# Designing a minibinder for a HIT family protein

The target is a HIT family protein from a Candidatus Woesearchaeota archaeon.

Target sequence: MGSPLTPEIIEELKSISQLSVEEQKKVLPSFLKKLTPEQIEYIKNQQLEQQEECLFCSMVNGNIKIKKVYEDLDYLAFLDIKPANPGHTLVIPKEHIQFSTHLTNPKIFDIANRIADSIYKNLGKNTNIFVANGTDAGQRLNHLAVHVIPRDKGDGVTIGWQGKEVKEDELDKIASKIRIEIKEKEPEKEEKADEFIEYDDLRIP

Starting binder: GDPALLRAIILFMNFNQGLAYFEDYGDQFDEEDIENFFRRLIRRLEEILEEEPSEDIEDLLDAMRRKFRRFRRARRR

The predicted pose of the binder on its target:
């Protein structure tokens, strides 16, 4: 099967590859926007075929030593070695999977949550859990990592955004495009008075 | 061909990502593990070149070797 990439695209990619990683972050988004979905898929498949050259895969294989926090048959978690805060942990699949949306089950997020709970219980710190899917979201390596970050007041870690005004019809259009499902709520079971229901997970100021 | 060159380009990008990572974080890793990682990537690019000789792939290999030598010198300090 012939390559869907033109010589001009390959030459531009070669030029980008010779830039620093920081400079690549600036130019890759514009480059990728020029490509068709078929061209992007072709490049992604070639990256997956070279998974042995991945830094995280080398850690999974034991070729690079790490400070393990969790391990099972499919997943590995270890301390970030230049952490945002002490205890900053990365949870990765042992299989070379690039995006969380390509996972076959959600177990990686259960593991991340269990690590966050351990951080709270043993270090006394609240946490953020986040994942970056793609370069525009801040993904640095082509291997999925879920971050668990212990937080302190005034710790200098910035998570936030400047809000944007969006018209009602734009909100409706976007919601329609990304909607996966809205289910009617099933009738609640009647519960006894001595049962406690936790509501602390609500986002209340 | 195009497939070999694309593979070489992707390998070179992985090499550069690793360089940036270990320049920032390398003090916490075994030096032999770091060097073996980069030597494996260099060897993989050499294999691609042997399969399909190309000036473009030779240029990437030369650049990879120069970057590795520079990295090693910086760490001996």
């Amino acid at each position: 099967m012939g390559s869907p990439l033109t010589p001009e695209i390959i030459e531009e990619l070669k030029s980008i590859s010779q830039l620093s990683v920081e400079e690549q972050k600036k130019v890759l988004p514009s480059f990728l926007k020029k490509l068709t979905p078929e061209q992007i898929e072709y490049i992604k498949n070639q990256q997956l075929e070279q998974q042995e050259e991945c830094l995280f895969c080398s850690m999974v294989n034991g070729n690079i030593k790490i400070k393990k926090v969790y391990e099972d048959l499919d997943y590995l978690a270890f301390l970030d070695i230049k952490p945002a805060n002490p205890g900053h942990t990365l949870v990765i699949p042992k299989e070379h999977i690039q995006f969380s949306t390509h996972l076959t089950n959600p177990k990686i997020f259960d593991i991340a949550n269990r690590i966050a709970d351990s951080i709270y219980k043993n270090l006394g710190k609240n946490t953020n859990i986040f994942v970056a899917n793609g370069t525009d979201a801040g993904q640095r390596l082509n291997h999925l990592a879920v971050h668990v970050i212990p937080r302190d007041k005034g710790d200098g870690v910035t998570i936030g955004w400047q809000g944007k005004e969006v018209k009602e019809d734009e909100l409706d259009k976007i919601a329609s495009k990304i909607r996966i499902e809205i289910k009617e709520k099933e009738p609640e079971k009647e519960e006894k008075a001595d049962e406690f229901i936790e509501y602390d997970d609500l986002r209340i100021p | 061909g195009d497939p070999a060159l694309l593979r070489a380009i992707i390998l070179f990008m992985n090499f550069n990502q690793g360089l940036a990572y270990f320049e920032d974080y390398g003090d916490q890793f075994d030096e032999e593990d770091i060097e073996n990682f980069f030597r494996r990537l260099i060897r993989r690019l050499e294999e691609i070149l042997e399969e399909e000789p190309s000036e473009d792939i030779e240029d990437l290999l030369d650049a990879m070797r120069r970057k590795f030598r520079r990295f090693r010198r910086a760490r001996r300090r």

All structures and binding outcomes here are computed, and none has been tested experimentally.

## Design 1: Y21E

Binder Tyr21, in helix 1, rests against target Leu55. What is the predicted effect of Y21E?

Result: No meaningful shift, so the starting binder stays.

Glu21 touches target Leu141 instead, suggesting that the ring's contact with Leu55 is dispensable.

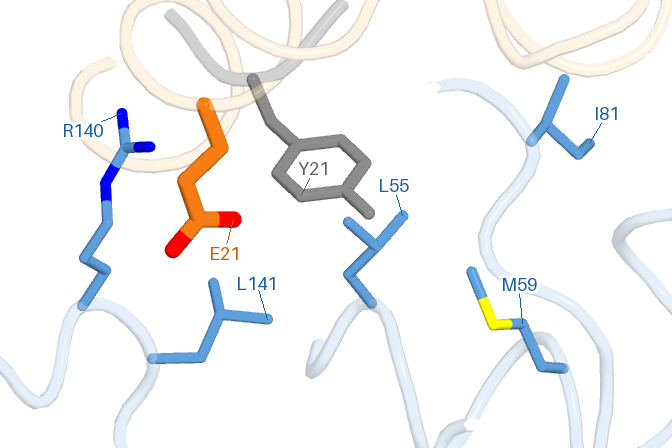
Y21E near target Leu55 and Leu141, with the old side chain gray, the new one orange and target residues blue. These views use one predicted model apiece and draw its polar contacts as dashes; the text counts only contacts that most of the models share.

## Design 2: L11M

Binder Leu11, in helix 1, lies against target Glu53. With L11M, would the modeled binder hold on more firmly?

Result: No, about as firmly as before.

Met11 still meets Glu53, and its backbone hydrogen-bonds to target Gln50. Exchanging nonpolar side chains probably offers these polar neighbors little.

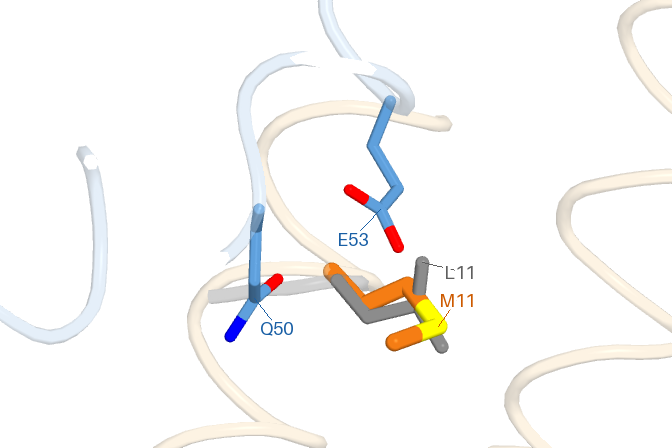
L11M beside target Gln50 and Glu53.

## Design 3: L11T, Q28G and F37Y

In helix 1, binder Leu11 touches target Glu53 and binder Gln28 touches target Ile81. Binder Phe37, in helix 2, meets target Cys54, Leu55, Ser58 and Ile64. Is a design with L11T, Q28G and F37Y expected to outcompete the starting binder?

Result: Yes, by a large margin. It becomes the best design so far, and all three replacements carry forward.

Thr11 hydrogen-bonds to target Gln50 and Glu53, Tyr37 hydrogen-bonds to the backbone of target Glu53 and Leu55, and Gly28 makes no lasting contact. The added hydroxyls plausibly satisfy polar groups, though no replacement can be credited alone.

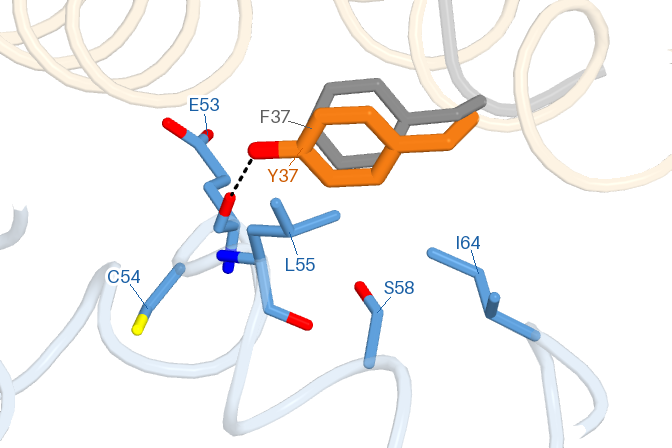
F37Y among target Glu53, Cys54, Leu55, Ser58 and Ile64.

## Design 4: I9E

Binder Ile9, in helix 1, nestles against target Leu13 and Lys14. What does I9E do to predicted binding?

Result: It causes a large reduction and is dropped.

Glu9 only grazes target Met1, and neighboring binder residues lose target Leu5 and Ile10. Burying a charge against this largely hydrophobic patch is probably too costly, even with a lysine nearby.

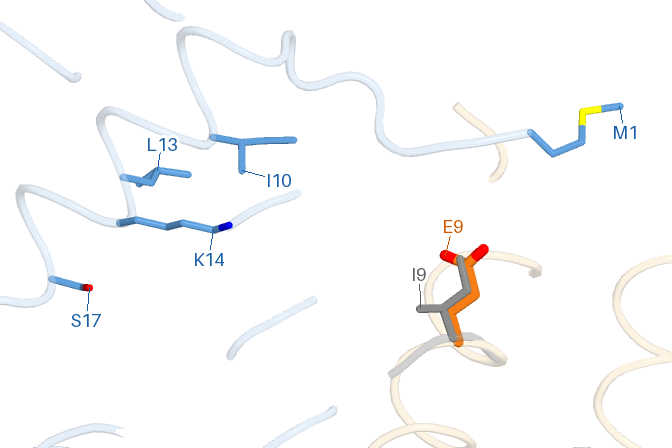
I9E with target Met1, Ile10, Leu13, Lys14 and Ser17.

## Design 5: I9M and L41F

Binder Ile9 contacts target Leu13 and Lys14, while binder Leu41, in helix 2, contacts target Glu53. Would I9M with L41F tighten the predicted grip?

Result: No, it loosens, and neither is kept.

Met9 keeps both partners and adds target Ser17, while Phe41 stays against Glu53. Isoleucine's branched shape may fit better, or the new ring may be awkward; the contacts do not settle it.

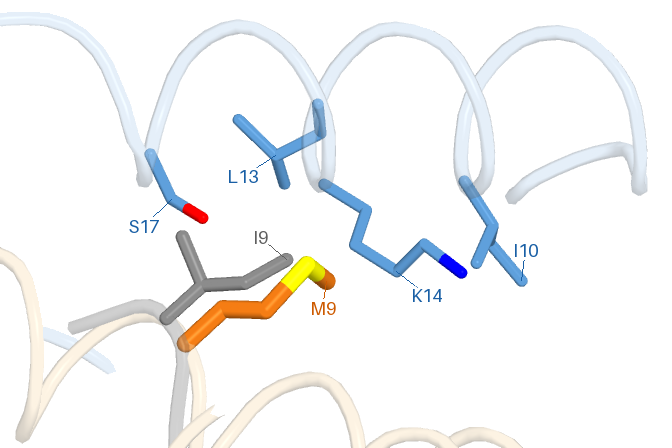
I9M beside target Ile10, Leu13, Lys14 and Ser17.

## Design 6: Q17F

Binder Gln17, in helix 1, hydrogen-bonds to the backbone of target Asn142. Would a Q17F design be expected to beat the best so far?

Result: Probably not; they look evenly matched.

Phe17 gives up that bond and leans on target Leu141, perhaps an even trade of polar for hydrophobic contact.

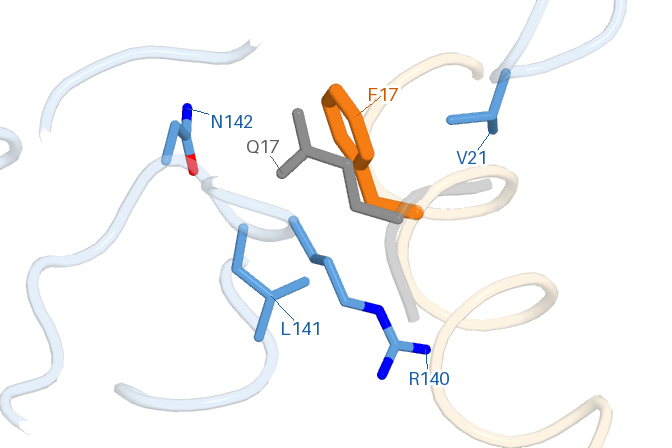
Q17F near target Leu141 and Asn142.

## Design 7: L6F, E23S and L60Y

In helix 1, binder Leu6 touches target Leu5, Tyr42, Ile43 and Gln46, while binder Glu23 has no regular partner. Binder Leu60, in helix 3, meets target Lys14 and Gln18. What is the computed outcome of L6F, E23S and L60Y?

Result: Little change, and none is kept.

Phe6 additionally reaches target Ile10 and Leu13, Ser23 stays unengaged, and Tyr60 trades leucine's contacts for a hydrogen bond to target Ser17. Gains and losses may cancel.

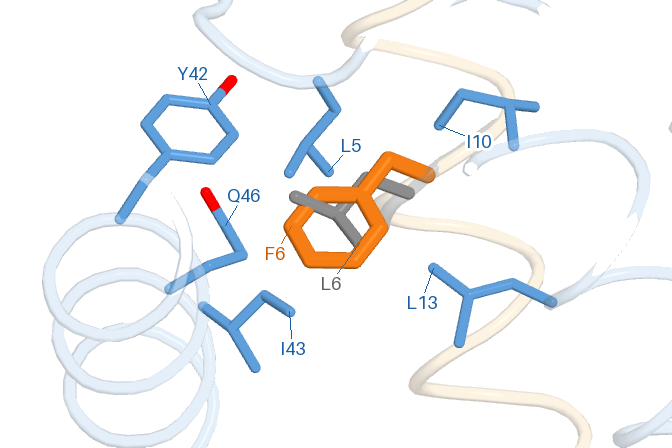
L6F among target Leu5, Ile10, Leu13, Tyr42, Ile43 and Gln46.

## Design 8: D2M and T11V

Binder Asp2, at the start of helix 1, touches target Ile10, and binder Thr11 hydrogen-bonds to target Gln50 and Glu53. With D2M and T11V, would the modeled hold be firmer?

Result: No, far weaker, and both are dropped.

Met2 finds no consistent partner, Val11 only brushes Gln50 and Glu53, and binder Asn14 loses its hydrogen bond to Glu53. Valine resembles threonine without the hydroxyl, so lost polar bonding is a likely cause, though D2M may contribute.

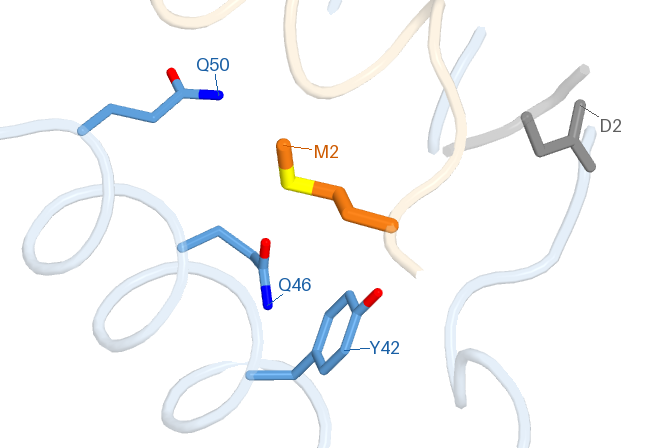
D2M near target Tyr42, Gln46 and Gln50, with the old binder laid onto the new pose.

## Design 9: Y21W and R44H

Binder Tyr21 now touches target Leu55, Phe56, Ile81 and Leu141. Binder Arg44, in helix 2, forms salt bridges with target Glu52 and Glu53. Is a design with Y21W and R44H predicted to outcompete the best so far?

Result: No, they look about level.

Trp21 keeps tyrosine's partners except Ile81, and His44 hydrogen-bonds to Glu53. Each seems an adequate substitute, unless opposing effects cancel.

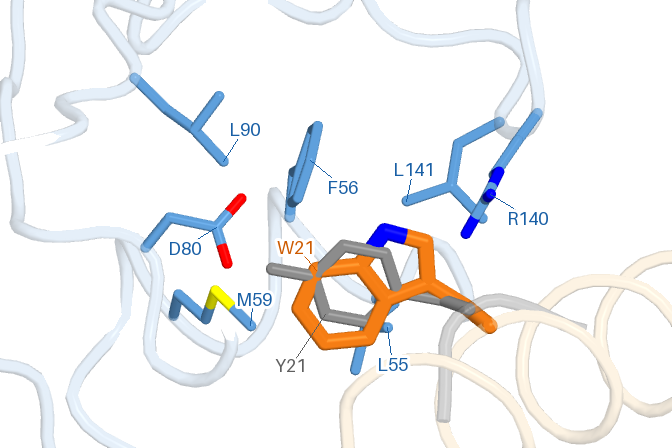
Y21W near target Leu55, Phe56 and Leu141.

## Design 10: Y21R

Binder Tyr21 again starts against target Leu55, Phe56, Ile81 and Leu141. How does predicted binding respond to Y21R?

Result: It hardly moves, so tyrosine stays.

Arg21 touches Leu55 and forms a salt bridge with target Asp80, but repulsion from nearby target Arg140 may offset this. Since glutamate and tryptophan also make little difference, the position appears permissive.

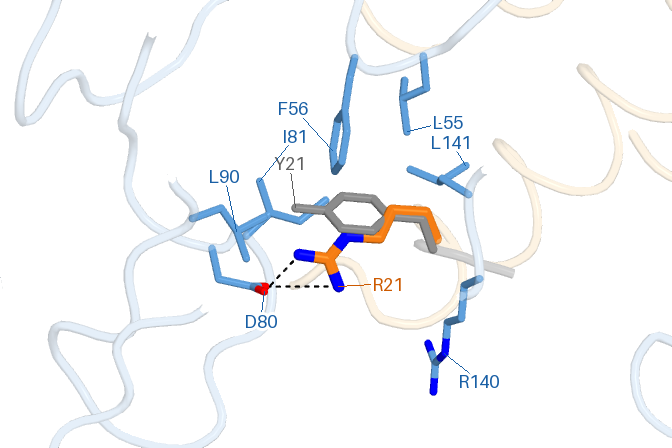
Y21R with target Leu55, Asp80 and Arg140.

## Design 11: Y25R, F29V and L41M

Binder Tyr25, in helix 1, and binder Phe29, in the following loop, both touch target Ile81. Binder Leu41 meets target Glu53. Would Y25R, F29V and L41M strengthen the computed hold?

Result: No, it stays much the same, and none carries forward.

All retain those partners. Arg25 also touches target Lys82 and pairs with target Asp80, but nearby target Arg140 may again cancel the attraction.

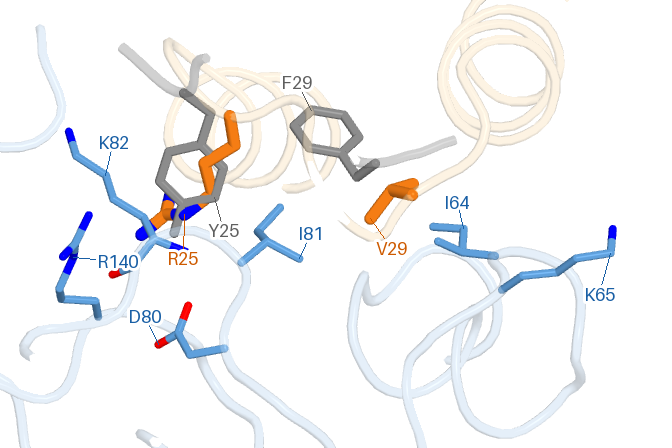
Y25R and F29V near target Asp80, Ile81, Lys82 and Arg140.

## Design 12: T11N and D59V

Binder Thr11 hydrogen-bonds to target Gln50 and Glu53, and binder Asp59, in helix 3, forms a salt bridge with target Lys14. Would a design with T11N and D59V be expected to beat the best so far?

Result: No, it would plausibly lose, and it is set aside.

Asn11 bonds to Glu53 but not Gln50, while Val59 loses the salt bridge and just skims target Gln18. Either lost interaction could explain the decline.

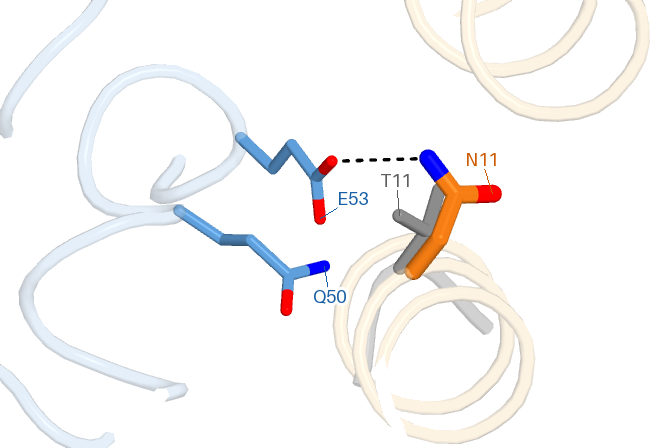
T11N beside target Gln50 and Glu53.

## Design 13: M13F

Binder Met13, in helix 1, touches target Ser17. What is the modeled outcome of M13F?

Result: An improvement, making this the best design so far.

Phe13 keeps Ser17 and reaches target Leu13, Ile16 and Gln24, while binder Asn16 gains hydrogen bonds to the backbone of target Ser17 and Leu19. The broad, rigid ring probably covers hydrophobic surface that methionine leaves unused.

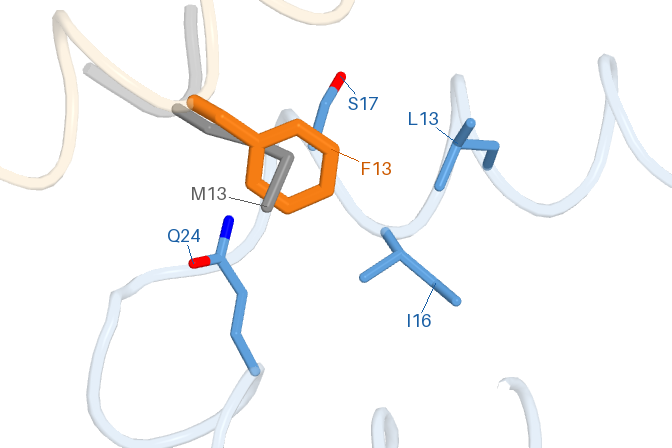
M13F against target Leu13, Ile16, Ser17 and Gln24.

## Design 14: F12M and F29Y

Binder Phe12, in helix 1, lies against target Ser17 and Gln18. Binder Phe29, in the loop, now meets target Met59, Ile64 and Ile81. With F12M and F29Y, is the binder predicted to hold more firmly?

Result: Yes, and both carry forward into a new best design so far.

Met12 and Tyr29 keep the same partners, while binder Tyr21 and Tyr37 lose some. The contacts neither explain the gain nor show which replacement supplies it.

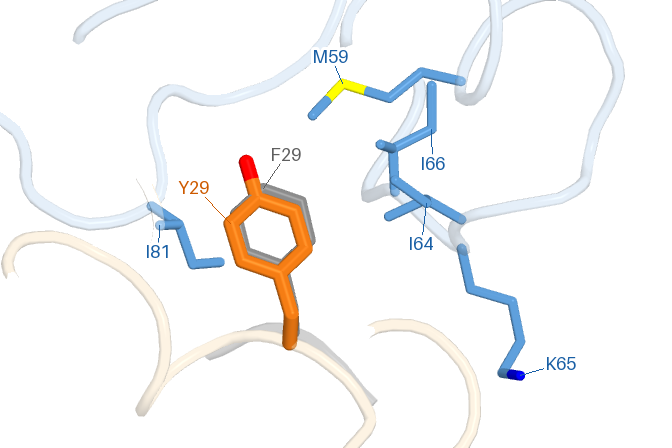
F29Y near target Met59, Ile64 and Ile81.

## Design 15: L5F, R40N and L60F

Binder Leu5, in helix 1, touches target Ile10, and binder Arg40, in helix 2, touches target Asn63. Binder Leu60 meets target Lys14 and Gln18. Is a design with L5F, R40N and L60F expected to outcompete the best so far?

Result: No, it falls far behind and is dropped.

Phe5 adds Lys14, Asn40 disengages, and Phe60 keeps only Lys14. Binder Ile9 loses target Ile10, and binder Met12 loses target Ser17 and Gln18. The rings may crowd each other near Lys14, but design 7 tolerates a ring at position 60, and no single cause is isolated.

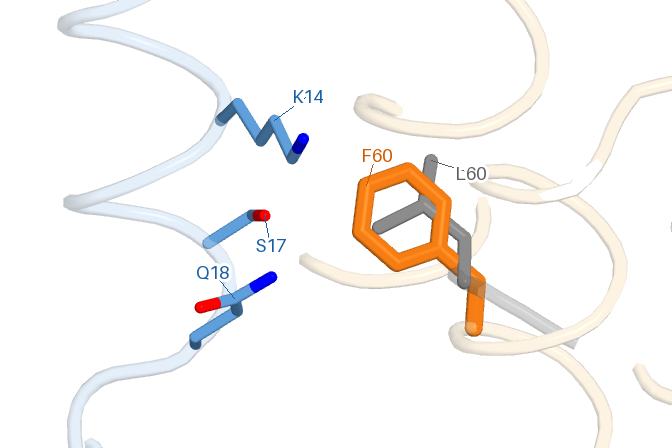
L60F near target Lys14, Ser17 and Gln18.

## What this target wants

The best overall is design 14, which carries L11T, F12M, M13F, Q28G, F29Y and F37Y and is predicted to bind far better than the starting binder.

Final binder: GDPALLRAIITMFNFNQGLAYFEDYGDGYDEEDIENYFRRLIRRLEEILEEEPSEDIEDLLDAMRRKFRRFRRARRR

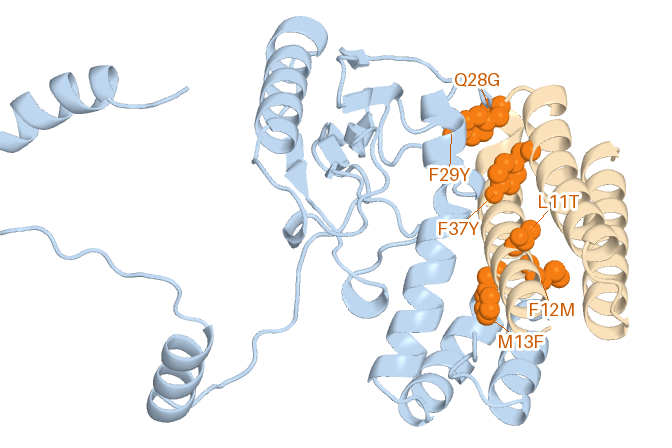
The final complex, with the target pale blue, the binder pale orange and side chains that differ from the start as orange spheres.

The predictions favor hydrophobic side chains on binder helix 1 where it meets target Ile10, Leu13 and Ile16, especially Ile9 and Phe13, whose roles are tested by single replacements. Around target Gln50 and Glu53, they favor hydrogen-bonding hydroxyls at binder Thr11 and Tyr37, although that evidence comes from combined changes. Binder Met12 and Tyr29 are favored as a pair, and binder Asp59 seems worth keeping opposite target Lys14.

Binder positions 17 and 21 appear tolerant, and arginine near target Asp80 and Arg140 brings no predicted gain. The predictions argue against glutamate at binder position 9 and, less certainly, against replacing Thr11 or placing rings at both positions 5 and 60.